# Mutating a minibinder against a phage terminase small subunit

The target is a bacterial phage terminase small subunit of the P27 family.

Target sequence: MNDIPTFNPEEIDAVDLPDGAVLYGTDMPTPSDYLSAKQRNGIPLGADEIYKETWGWLKQRNCETLVNSRLLESYSQAFTRYIQCEKAISQFGLLGKHPTSGGVIASPFVQMSNQFQKTANLLWYEIYDIVKENCTEVYEDYGEDMMENF

Starting binder: SFLDSEKDYEALKFAFEFADLLMYFYMGRDEGVTYDDFEDELEDLIDEYGFKDKDFLDDLIDFIEDNGVESFIEDYLENNYDDFLEDLKKSIKN

Here is the predicted structure of the unmutated complex.
């Protein structure tokens, strides 16, 4: 049973497609500047690294032209935002301090982490379904119809 | 599909930036970030994206002012995030 990639796309073995399919996706679309933009805390967002890694994963499977670059950008941002919330939780804990009363409260980062994780998973499954339908179906049909190219 | 159009992608992008602003305001309250600072930045963000009808955003701003960012995140967004995203998709101009 193949693991569904969630946050480390390089752990999945690629199914190579013929050279002809690769020609349609040779150029990576430039990610929007906001994926690397400076956030309000002065730290770059860093979502452009997830974009590049995920595009490379798609490229290895010759599926990069089947995935809208805006979908890829949205996934990359959701995943990066999730990781940032998890870093904040690791730094500040699951509980926070109410700034006025000083009492113990649940960290807002926990709730936002859950929302970003749900969003990232939704978008990842959209990407993964495109790959699953095309790599498996293309491989089987491609192998039957285009065996002479292998 | 969850994201079918350029409007859908822009709406989700706005939602990410809105969340970032909420968290920035929450974390900065001890460092002198005021609600007026938050509201000014949120209005600038709304203007940047452009909305055909922003009445629901004005209502959310009022909710945050009356109840605080914590209550908005924990009480409102926890149960209404999908509705919030759908309202953004419907209301964003382009």
């Amino acid at each position: 049973m193949n693991d569904i990639p969630t946050f480390n796309p390089e752990e999945i073995d690629a199914v190579d497609l013929p050279d002809g399919a690769v020609l349609y996706g040779t150029d990576m679309p430039t990610p929007s500047d906001y994926l690397s933009a400076k956030q309000r805390n002065g730290i770059p967002l860093g979502a452009d690294e997830i974009y590049k890694e995920t595009w490379g994963w798609l490229k290895q499977r010759n599926c990069e032209t089947l995935v809208n670059s805006r979908l890829l950008e949205s996934y990359s941002q959701a995943f990066t935002r999730y990781i940032q919330c998890e870093k904040a939780i690791s730094q500040f804990g699951l509980l926070g301090k109410h700034p006025t009363s000083g009492g113990v409260i649940a960290s807002p980062f926990v709730q936002m982490s859950n929302q970003f994780q749900k969003t990232a998973n939704l978008l990842w499954y959209e990407i993964y379904d495109i790959v699953k339908e095309n790599c498996t179906e293309v491989y089987e049909d491609y192998g039957e119809d285009m065996m002479e190219n292998f | 599909s969850f994201l079918d159009s350029e409007k859908d992608y822009e709406a989700l992008k706005f939602a990410f930036e809105f969340a970032d602003l909420l968290m920035y305001f929450y974390m900065g309250r001890d460092e002198g970030v005021t609600y007026d600072d938050f509201e000014d930045e949120l209005e600038d963000l709304i203007d940047e994206y452009g909305f055909k009808d922003k009445d629901f955003l004005d209502d959310l701003i009022d909710f945050i002012e009356d109840n605080g960012v914590e209550s908005f995140i924990e009480d409102y967004l926890e149960n209404n995030y999908d509705d919030f995203l759908e309202d953004l998709k419907k209301s964003i101009k382009n």

All structures and binding outcomes here come from computation, not experiment.

## Tyr26Phe

Q: Tyr26, in the binder's first helix, rests on target Pro108. Does its hydroxyl matter?

A: The modelled interface deteriorates. Phenylalanine still meets Pro108, so local packing offers no explanation. Elsewhere, binder Glu10 loses its salt bridge to target Arg70.

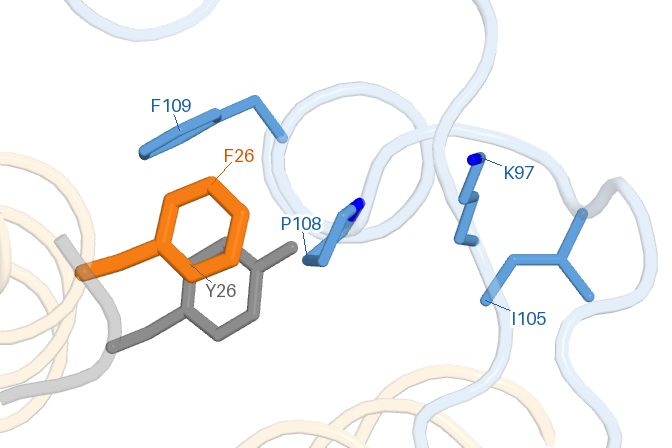
Tyr26Phe near Pro108 and Phe109, with the old side chain gray, the new one orange and target residues blue. In every panel, a dashed line is a polar contact in that particular model; the text follows the consensus of the predictions, so the two can differ.

## Leu12Tyr

Q: Leu12, also in helix 1, lies against target Thr119. How does an aromatic ring fare there?

A: The modelled interaction gets much weaker, and no reliable pose emerges. Tyrosine may be too bulky for the space.

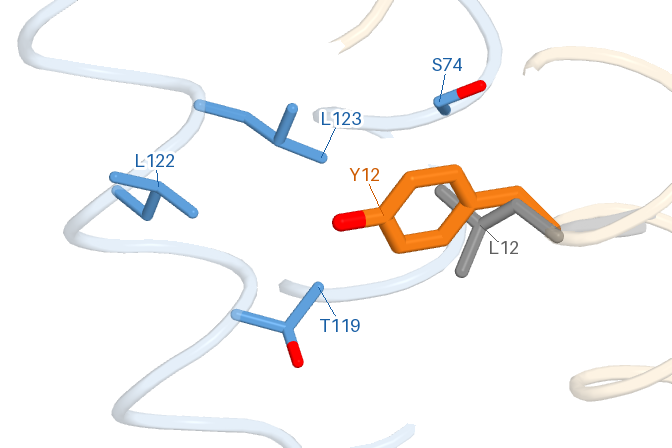
Leu12Tyr with target Ser74, Thr119 and Leu123.

## Met23Leu + Glu70Asp

Q: Met23 in helix 1 contacts target Phe109 and Met112, while Glu70 in helix 4 meets target Ile105. What if both are shortened?

A: The pair is predicted to be neutral. Leu23 keeps methionine's partners and adds target Pro108, while Asp70 meets target Pro99. Leucine seems an adequate hydrophobic substitute.

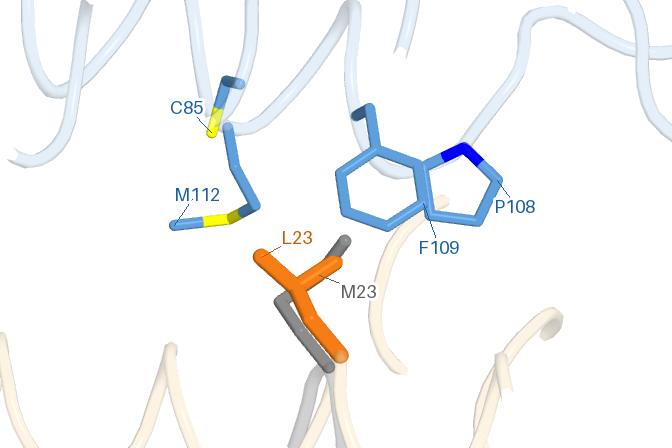
Met23Leu with target Pro108, Phe109 and Met112.

## Leu12Ile + Glu70Thr

Q: What happens when beta-branched residues replace Leu12, against target Thr119, and Glu70, against target Ile105?

A: The modelled interface deteriorates sharply, leaving the pose uncertain. Branching near the backbone tends to suit helices poorly, but either mutation could be responsible.

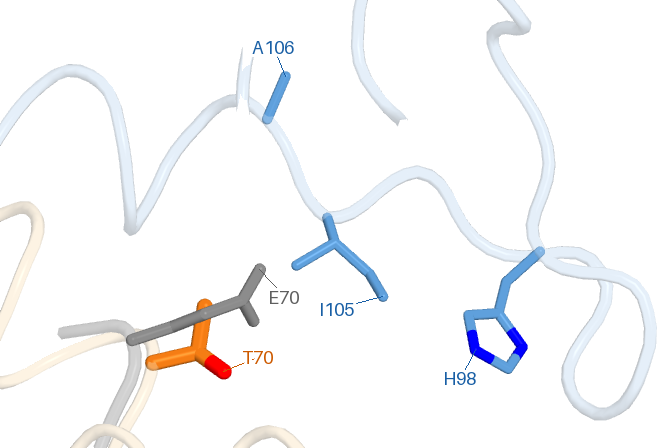
Glu70Thr with target His98, Ile105 and Ala106.

## Leu12Thr

Q: Can a small polar residue take over Leu12's contact with target Thr119?

A: This is predicted to be strongly deleterious, with no dependable pose. Given the tyrosine result too, leucine's shape and hydrophobicity may both matter.

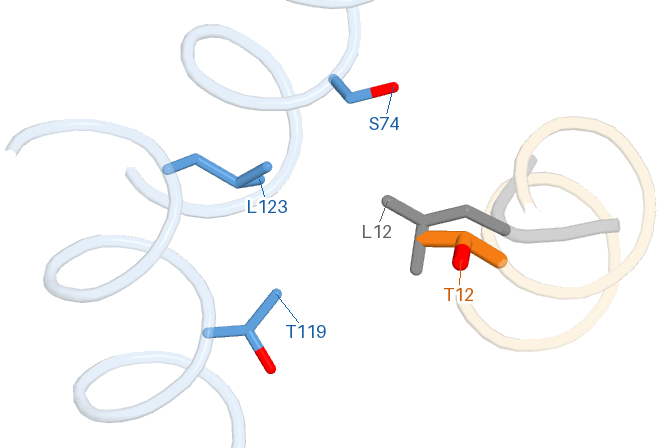
Leu12Thr with target Ser74, Thr119 and Leu123.

## Met27Glu + Glu78Ala

Q: Met27 in helix 1 touches target Phe92 and Phe109, and Glu78 in helix 4 touches target Gln111. What comes of adding one charge and removing another?

A: The modelled interface improves, making this variant the baseline. The pose shifts: Glu27 hydrogen-bonds to target Asn41, and Ala78 meets target Pro108 while making a backbone hydrogen bond with Gln111. Binder Leu3 gains target Arg70 and Ser74. The smaller alanine may let helix 4 settle differently, though neither mutation is tested alone.

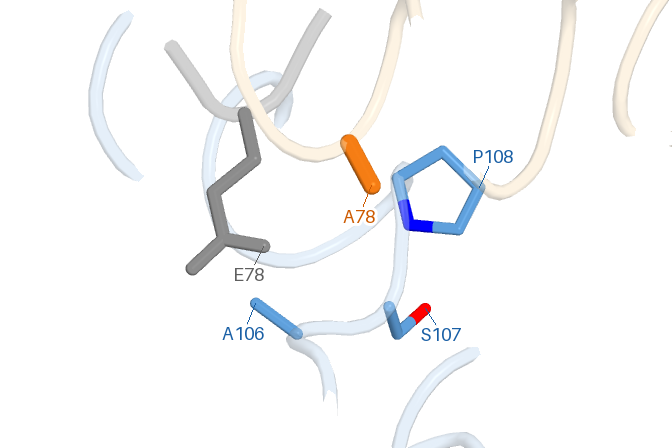
Glu78Ala with target Ala106, Ser107 and Pro108.

## Ala15Lys + Asp20Phe

Q: In helix 1, Ala15 touches target Phe116, and Asp20 makes a salt bridge and hydrogen bond with target Arg40. Is there room for larger residues?

A: The modelled interaction becomes far weaker, without a trustworthy pose. Phenylalanine cannot pair with arginine's charge, and lysine may crowd Phe116. Either could explain it.

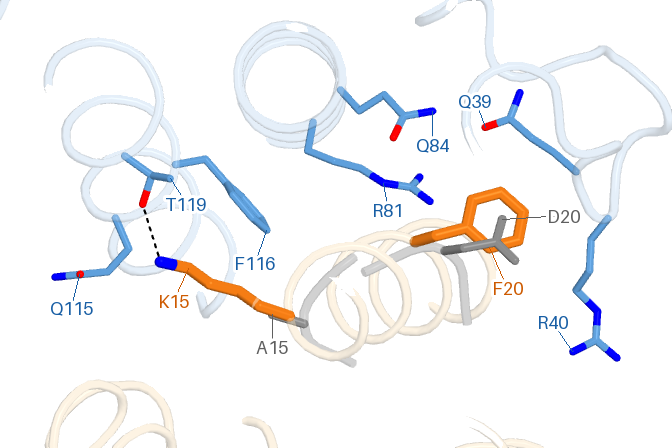
Ala15Lys + Asp20Phe with target Arg40, Arg81 and Phe116.

## Leu3Lys + Tyr24Met

Q: Leu3, in the binder's opening loop, nestles among target Arg70, Leu71, Ser74 and Leu123. Tyr24 in helix 1 lies on target Arg40 and Asn41. How do flexible replacements do?

A: They are predicted to be highly deleterious, and the pose is unresolved. Lysine would bring positive charge beside leucines and an arginine, though losing the tyrosine ring may also contribute.

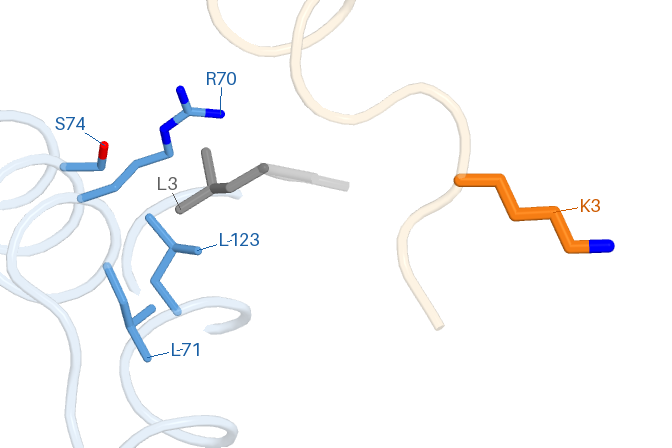
Leu3Lys with target Arg70, Leu71, Ser74 and Leu123.

## Ala78Ser + Tyr81Glu

Q: In helix 4, Ala78 contacts target Pro108 and Gln111, and Tyr81 covers target Gln111, Met112 and Gln115. What does a more polar pair do?

A: The modelled interface deteriorates greatly. Ser78 only grazes target Ile105, and Glu81 finds no stable partner. Lost packing along this helix is a likely cause.

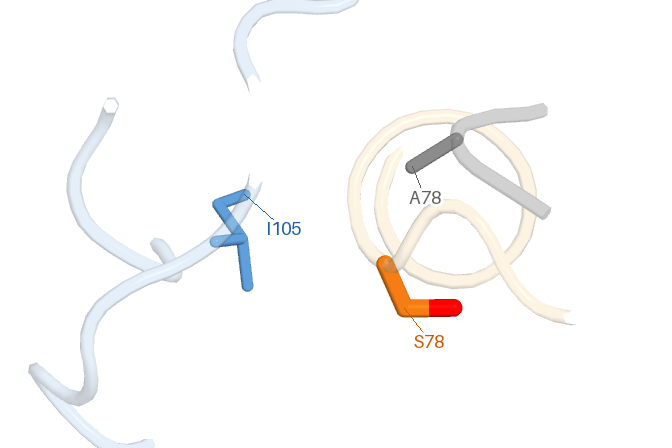
Ala78Ser with target Ile105.

## Met23Leu + Asn79Asp

Q: Met23 now touches target Gln84, Ala88 and Phe109, while Asn79 in helix 4 brushes target Gln111. Do conservative swaps register?

A: The modelled interaction is essentially unchanged. Leu23 retains Gln84 and Phe109, and Asp79 gains a backbone hydrogen bond with Gln111. Leucine again appears tolerated.

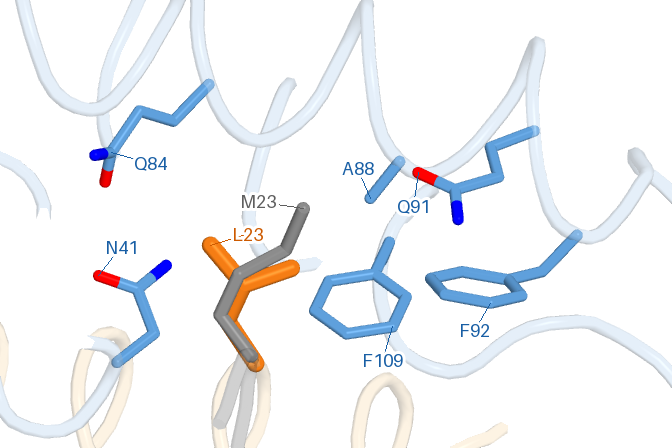
Met23Leu with target Gln84, Ala88 and Phe109.

## Lys13Arg

Q: Lys13 in helix 1 has no lasting target contact in this baseline. What does arginine change?

A: The modelled interaction weakens greatly. Arg13 reaches target Tyr34, but binder Leu3 loses target Arg70 and Leu71. The bulkier tip may unsettle the binder's opening loop.

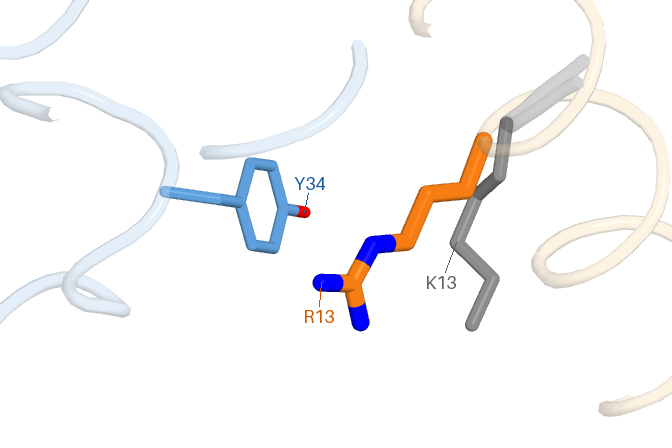
Lys13Arg with target Tyr34.

## Ala15Ser + Leu77Tyr

Q: Ala15 sits against target Phe116, and Leu77 in helix 4 skims target Pro108 and Gln111. What follows when each becomes a hydroxyl-bearing residue?

A: The combination is predicted to be beneficial and becomes the baseline. In a shifted pose, Tyr77 packs against target Met112 and Phe116, while Ser15 makes no steady contact. Binder Tyr9 gains a hydrogen bond to target Glu73, and binder Asp20 a salt bridge to target Arg81. The new ring plausibly covers the hydrophobic patch better, but its effect is not isolated.

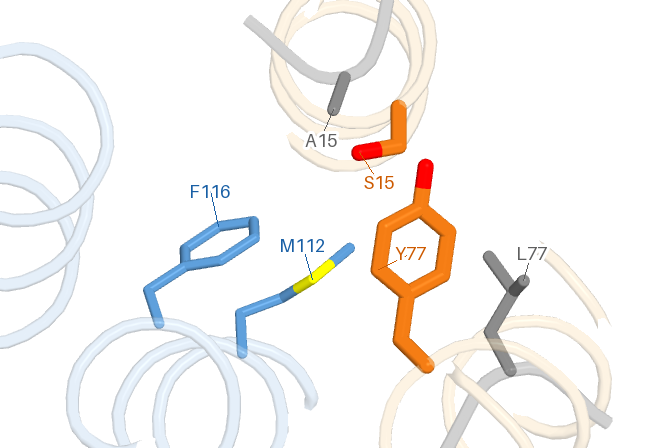
Ala15Ser + Leu77Tyr with target Met112 and Phe116.

## Glu6Trp + Leu12Ala

Q: Glu6 in helix 1 forms a salt bridge with target Arg70, and Leu12 now lightly touches target Ser74, Thr119 and Leu123. What if one grows and the other shrinks?

A: The modelled interface deteriorates. Trp6 lies against Arg70 without pairing its charge, and Ala12 has no regular partner. Either loss could matter.

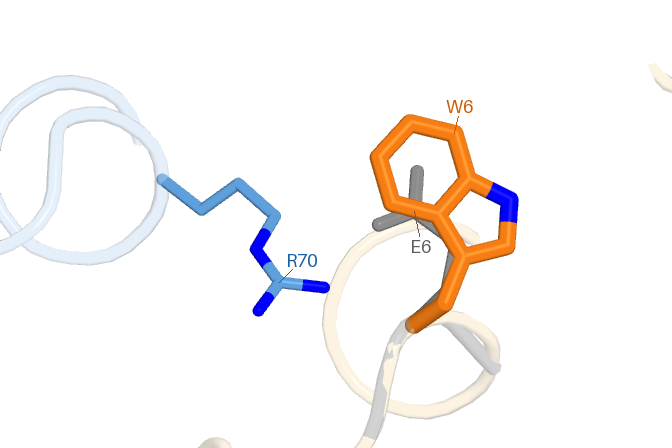
Glu6Trp with target Arg70.

## Phe16Leu

Q: Phe16, midway along helix 1, contacts target Gln77, Ala78, Arg81 and Phe116. How does leucine compare?

A: The modelled interaction gets stronger, giving a new baseline. Leu16 keeps those partners and adds a backbone hydrogen bond with Arg81. Binder Asp20 gains a hydrogen bond to target Arg40's backbone, and binder Met23 reaches target Gln84. A smaller hydrophobic residue probably lets the helix seat more snugly.

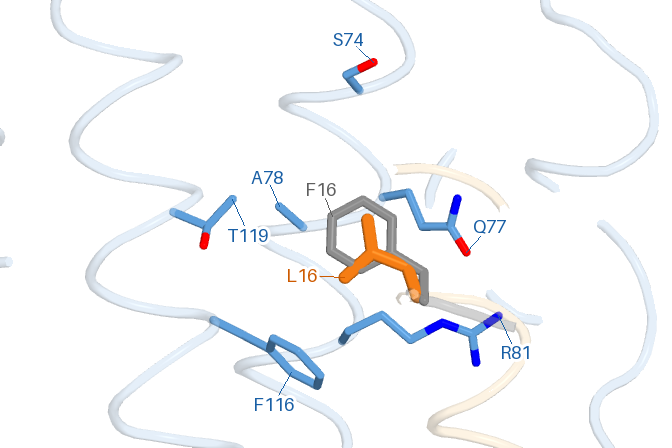
Phe16Leu with target Gln77, Ala78, Arg81 and Phe116.

## Tyr9Trp + Ile73Lys

Q: Tyr9 in helix 1 hydrogen-bonds to target Tyr34 and Glu73, while Ile73 in helix 4 rests on target Pro108 and Met112. What do a larger ring and a charge bring?

A: The modelled interface deteriorates severely, and no convincing pose remains. Tryptophan lacks tyrosine's hydroxyl, and lysine puts charge on a nonpolar patch. Both are plausible causes.

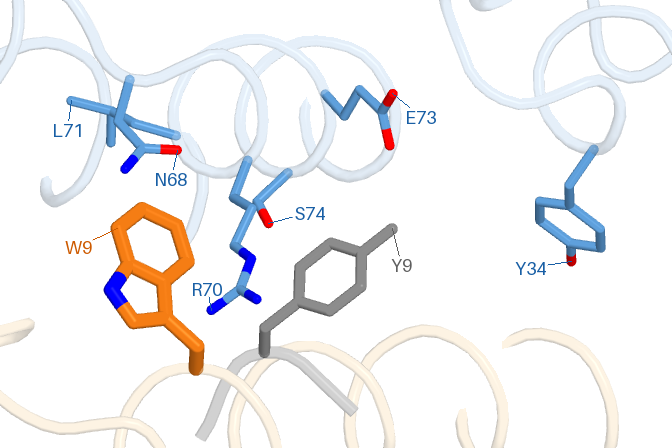
Tyr9Trp with target Tyr34, Arg70 and Glu73.

## Lys13Tyr

Q: Lys13 now leans on target Tyr34. How does tyrosine do in its place?

A: It is predicted to be deleterious. Tyr13 hydrogen-bonds to target Arg70 and Glu73, but binder Tyr9 loses its bond to Tyr34, and binder Phe2 and Leu3 lose packing. As with arginine, added bulk seems to disrupt contacts nearby.

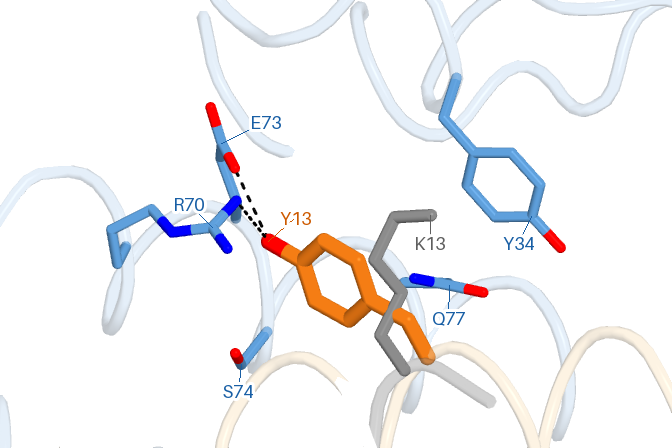
Lys13Tyr with target Tyr34, Arg70 and Glu73.

## Leu12Ile + Tyr26Arg

Q: Leu12 brushes target Ser74, Thr119 and Leu123, and Tyr26 lies across target Pro108 and Phe109. What do isoleucine and arginine make of these sites?

A: The modelled interaction gets far weaker, with no credible pose. Arginine may suit the nonpolar surface poorly, but Leu12Ile also appeared in an earlier deleterious pair.

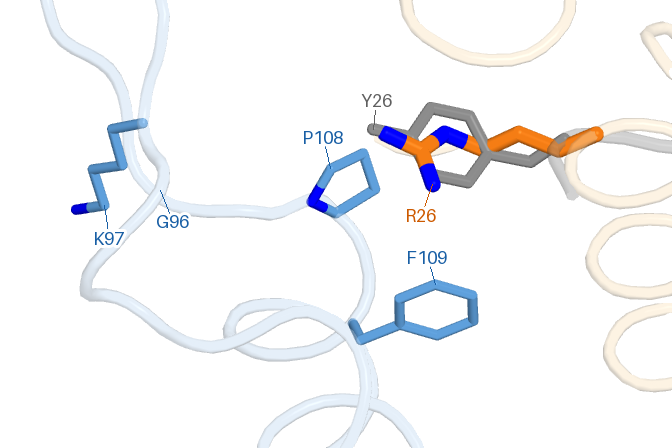
Tyr26Arg with target Lys97, Pro108 and Phe109.

## Tyr26Phe

Q: With Tyr26 touching both target Pro108 and Phe109, what does removing its hydroxyl do in this baseline?

A: The mutation is predicted to be neutral, and the baseline stands. Phe26 keeps both contacts, although a few are lost elsewhere. Since the same swap was deleterious earlier, its effect apparently depends on the surrounding interface.

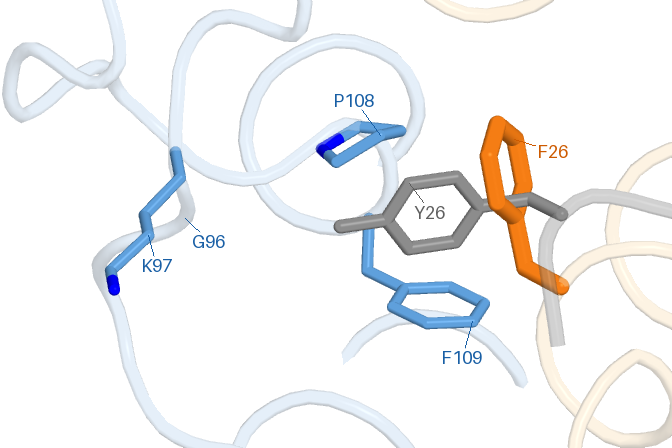
Tyr26Phe with target Lys97, Pro108 and Phe109.

## What the target wants

The best design carries Ala15Ser + Phe16Leu + Met27Glu + Leu77Tyr + Glu78Ala. Its interface is confidently modelled and predicted to be far better than the starting one.

Final binder: SFLDSEKDYEALKFSLEFADLLMYFYEGRDEGVTYDDFEDELEDLIDEYGFKDKDFLDDLIDFIEDNGVESFIEDYYANNYDDFLEDLKKSIKN

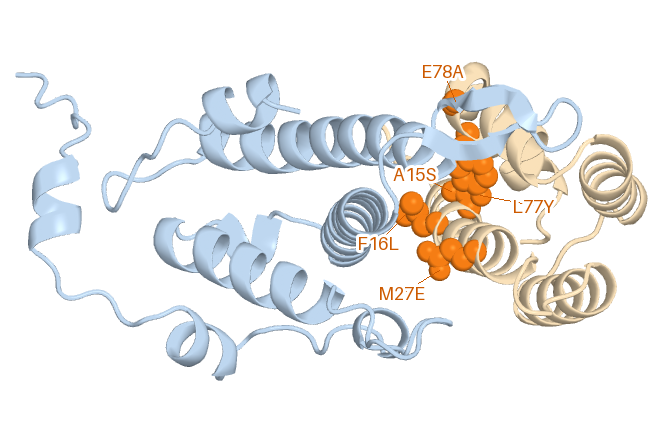
The final complex, with the target pale blue, the binder pale orange and mutated side chains as orange spheres.

The predictions favor hydrophobic cover for target Pro108, Phe109, Met112 and Phe116. The binder supplies it through leucine rather than phenylalanine at 16, methionine or leucine at 23, an aromatic ring at 26, Ile73 and Tyr77. Binder Ala78 and Tyr81 continue the packing onto target Gln111 and Gln115, while binder Phe2 and Leu3 cover target Leu123.

Around this core, the models favor retaining polar partners: binder Asp20 for target Arg40 and Arg81, binder Glu6 for target Arg70, and binder Tyr9 for target Tyr34 and Glu73. Much of this evidence comes from paired mutations, so individual contributions remain uncertain.

The predictions argue against replacing binder Leu12, despite its light contacts, or enlarging binder Lys13. Variants that put charge at binder positions 3, 15, 26, 73 or 81 also fare poorly, though always alongside another mutation. A new contact is best weighed against those it displaces.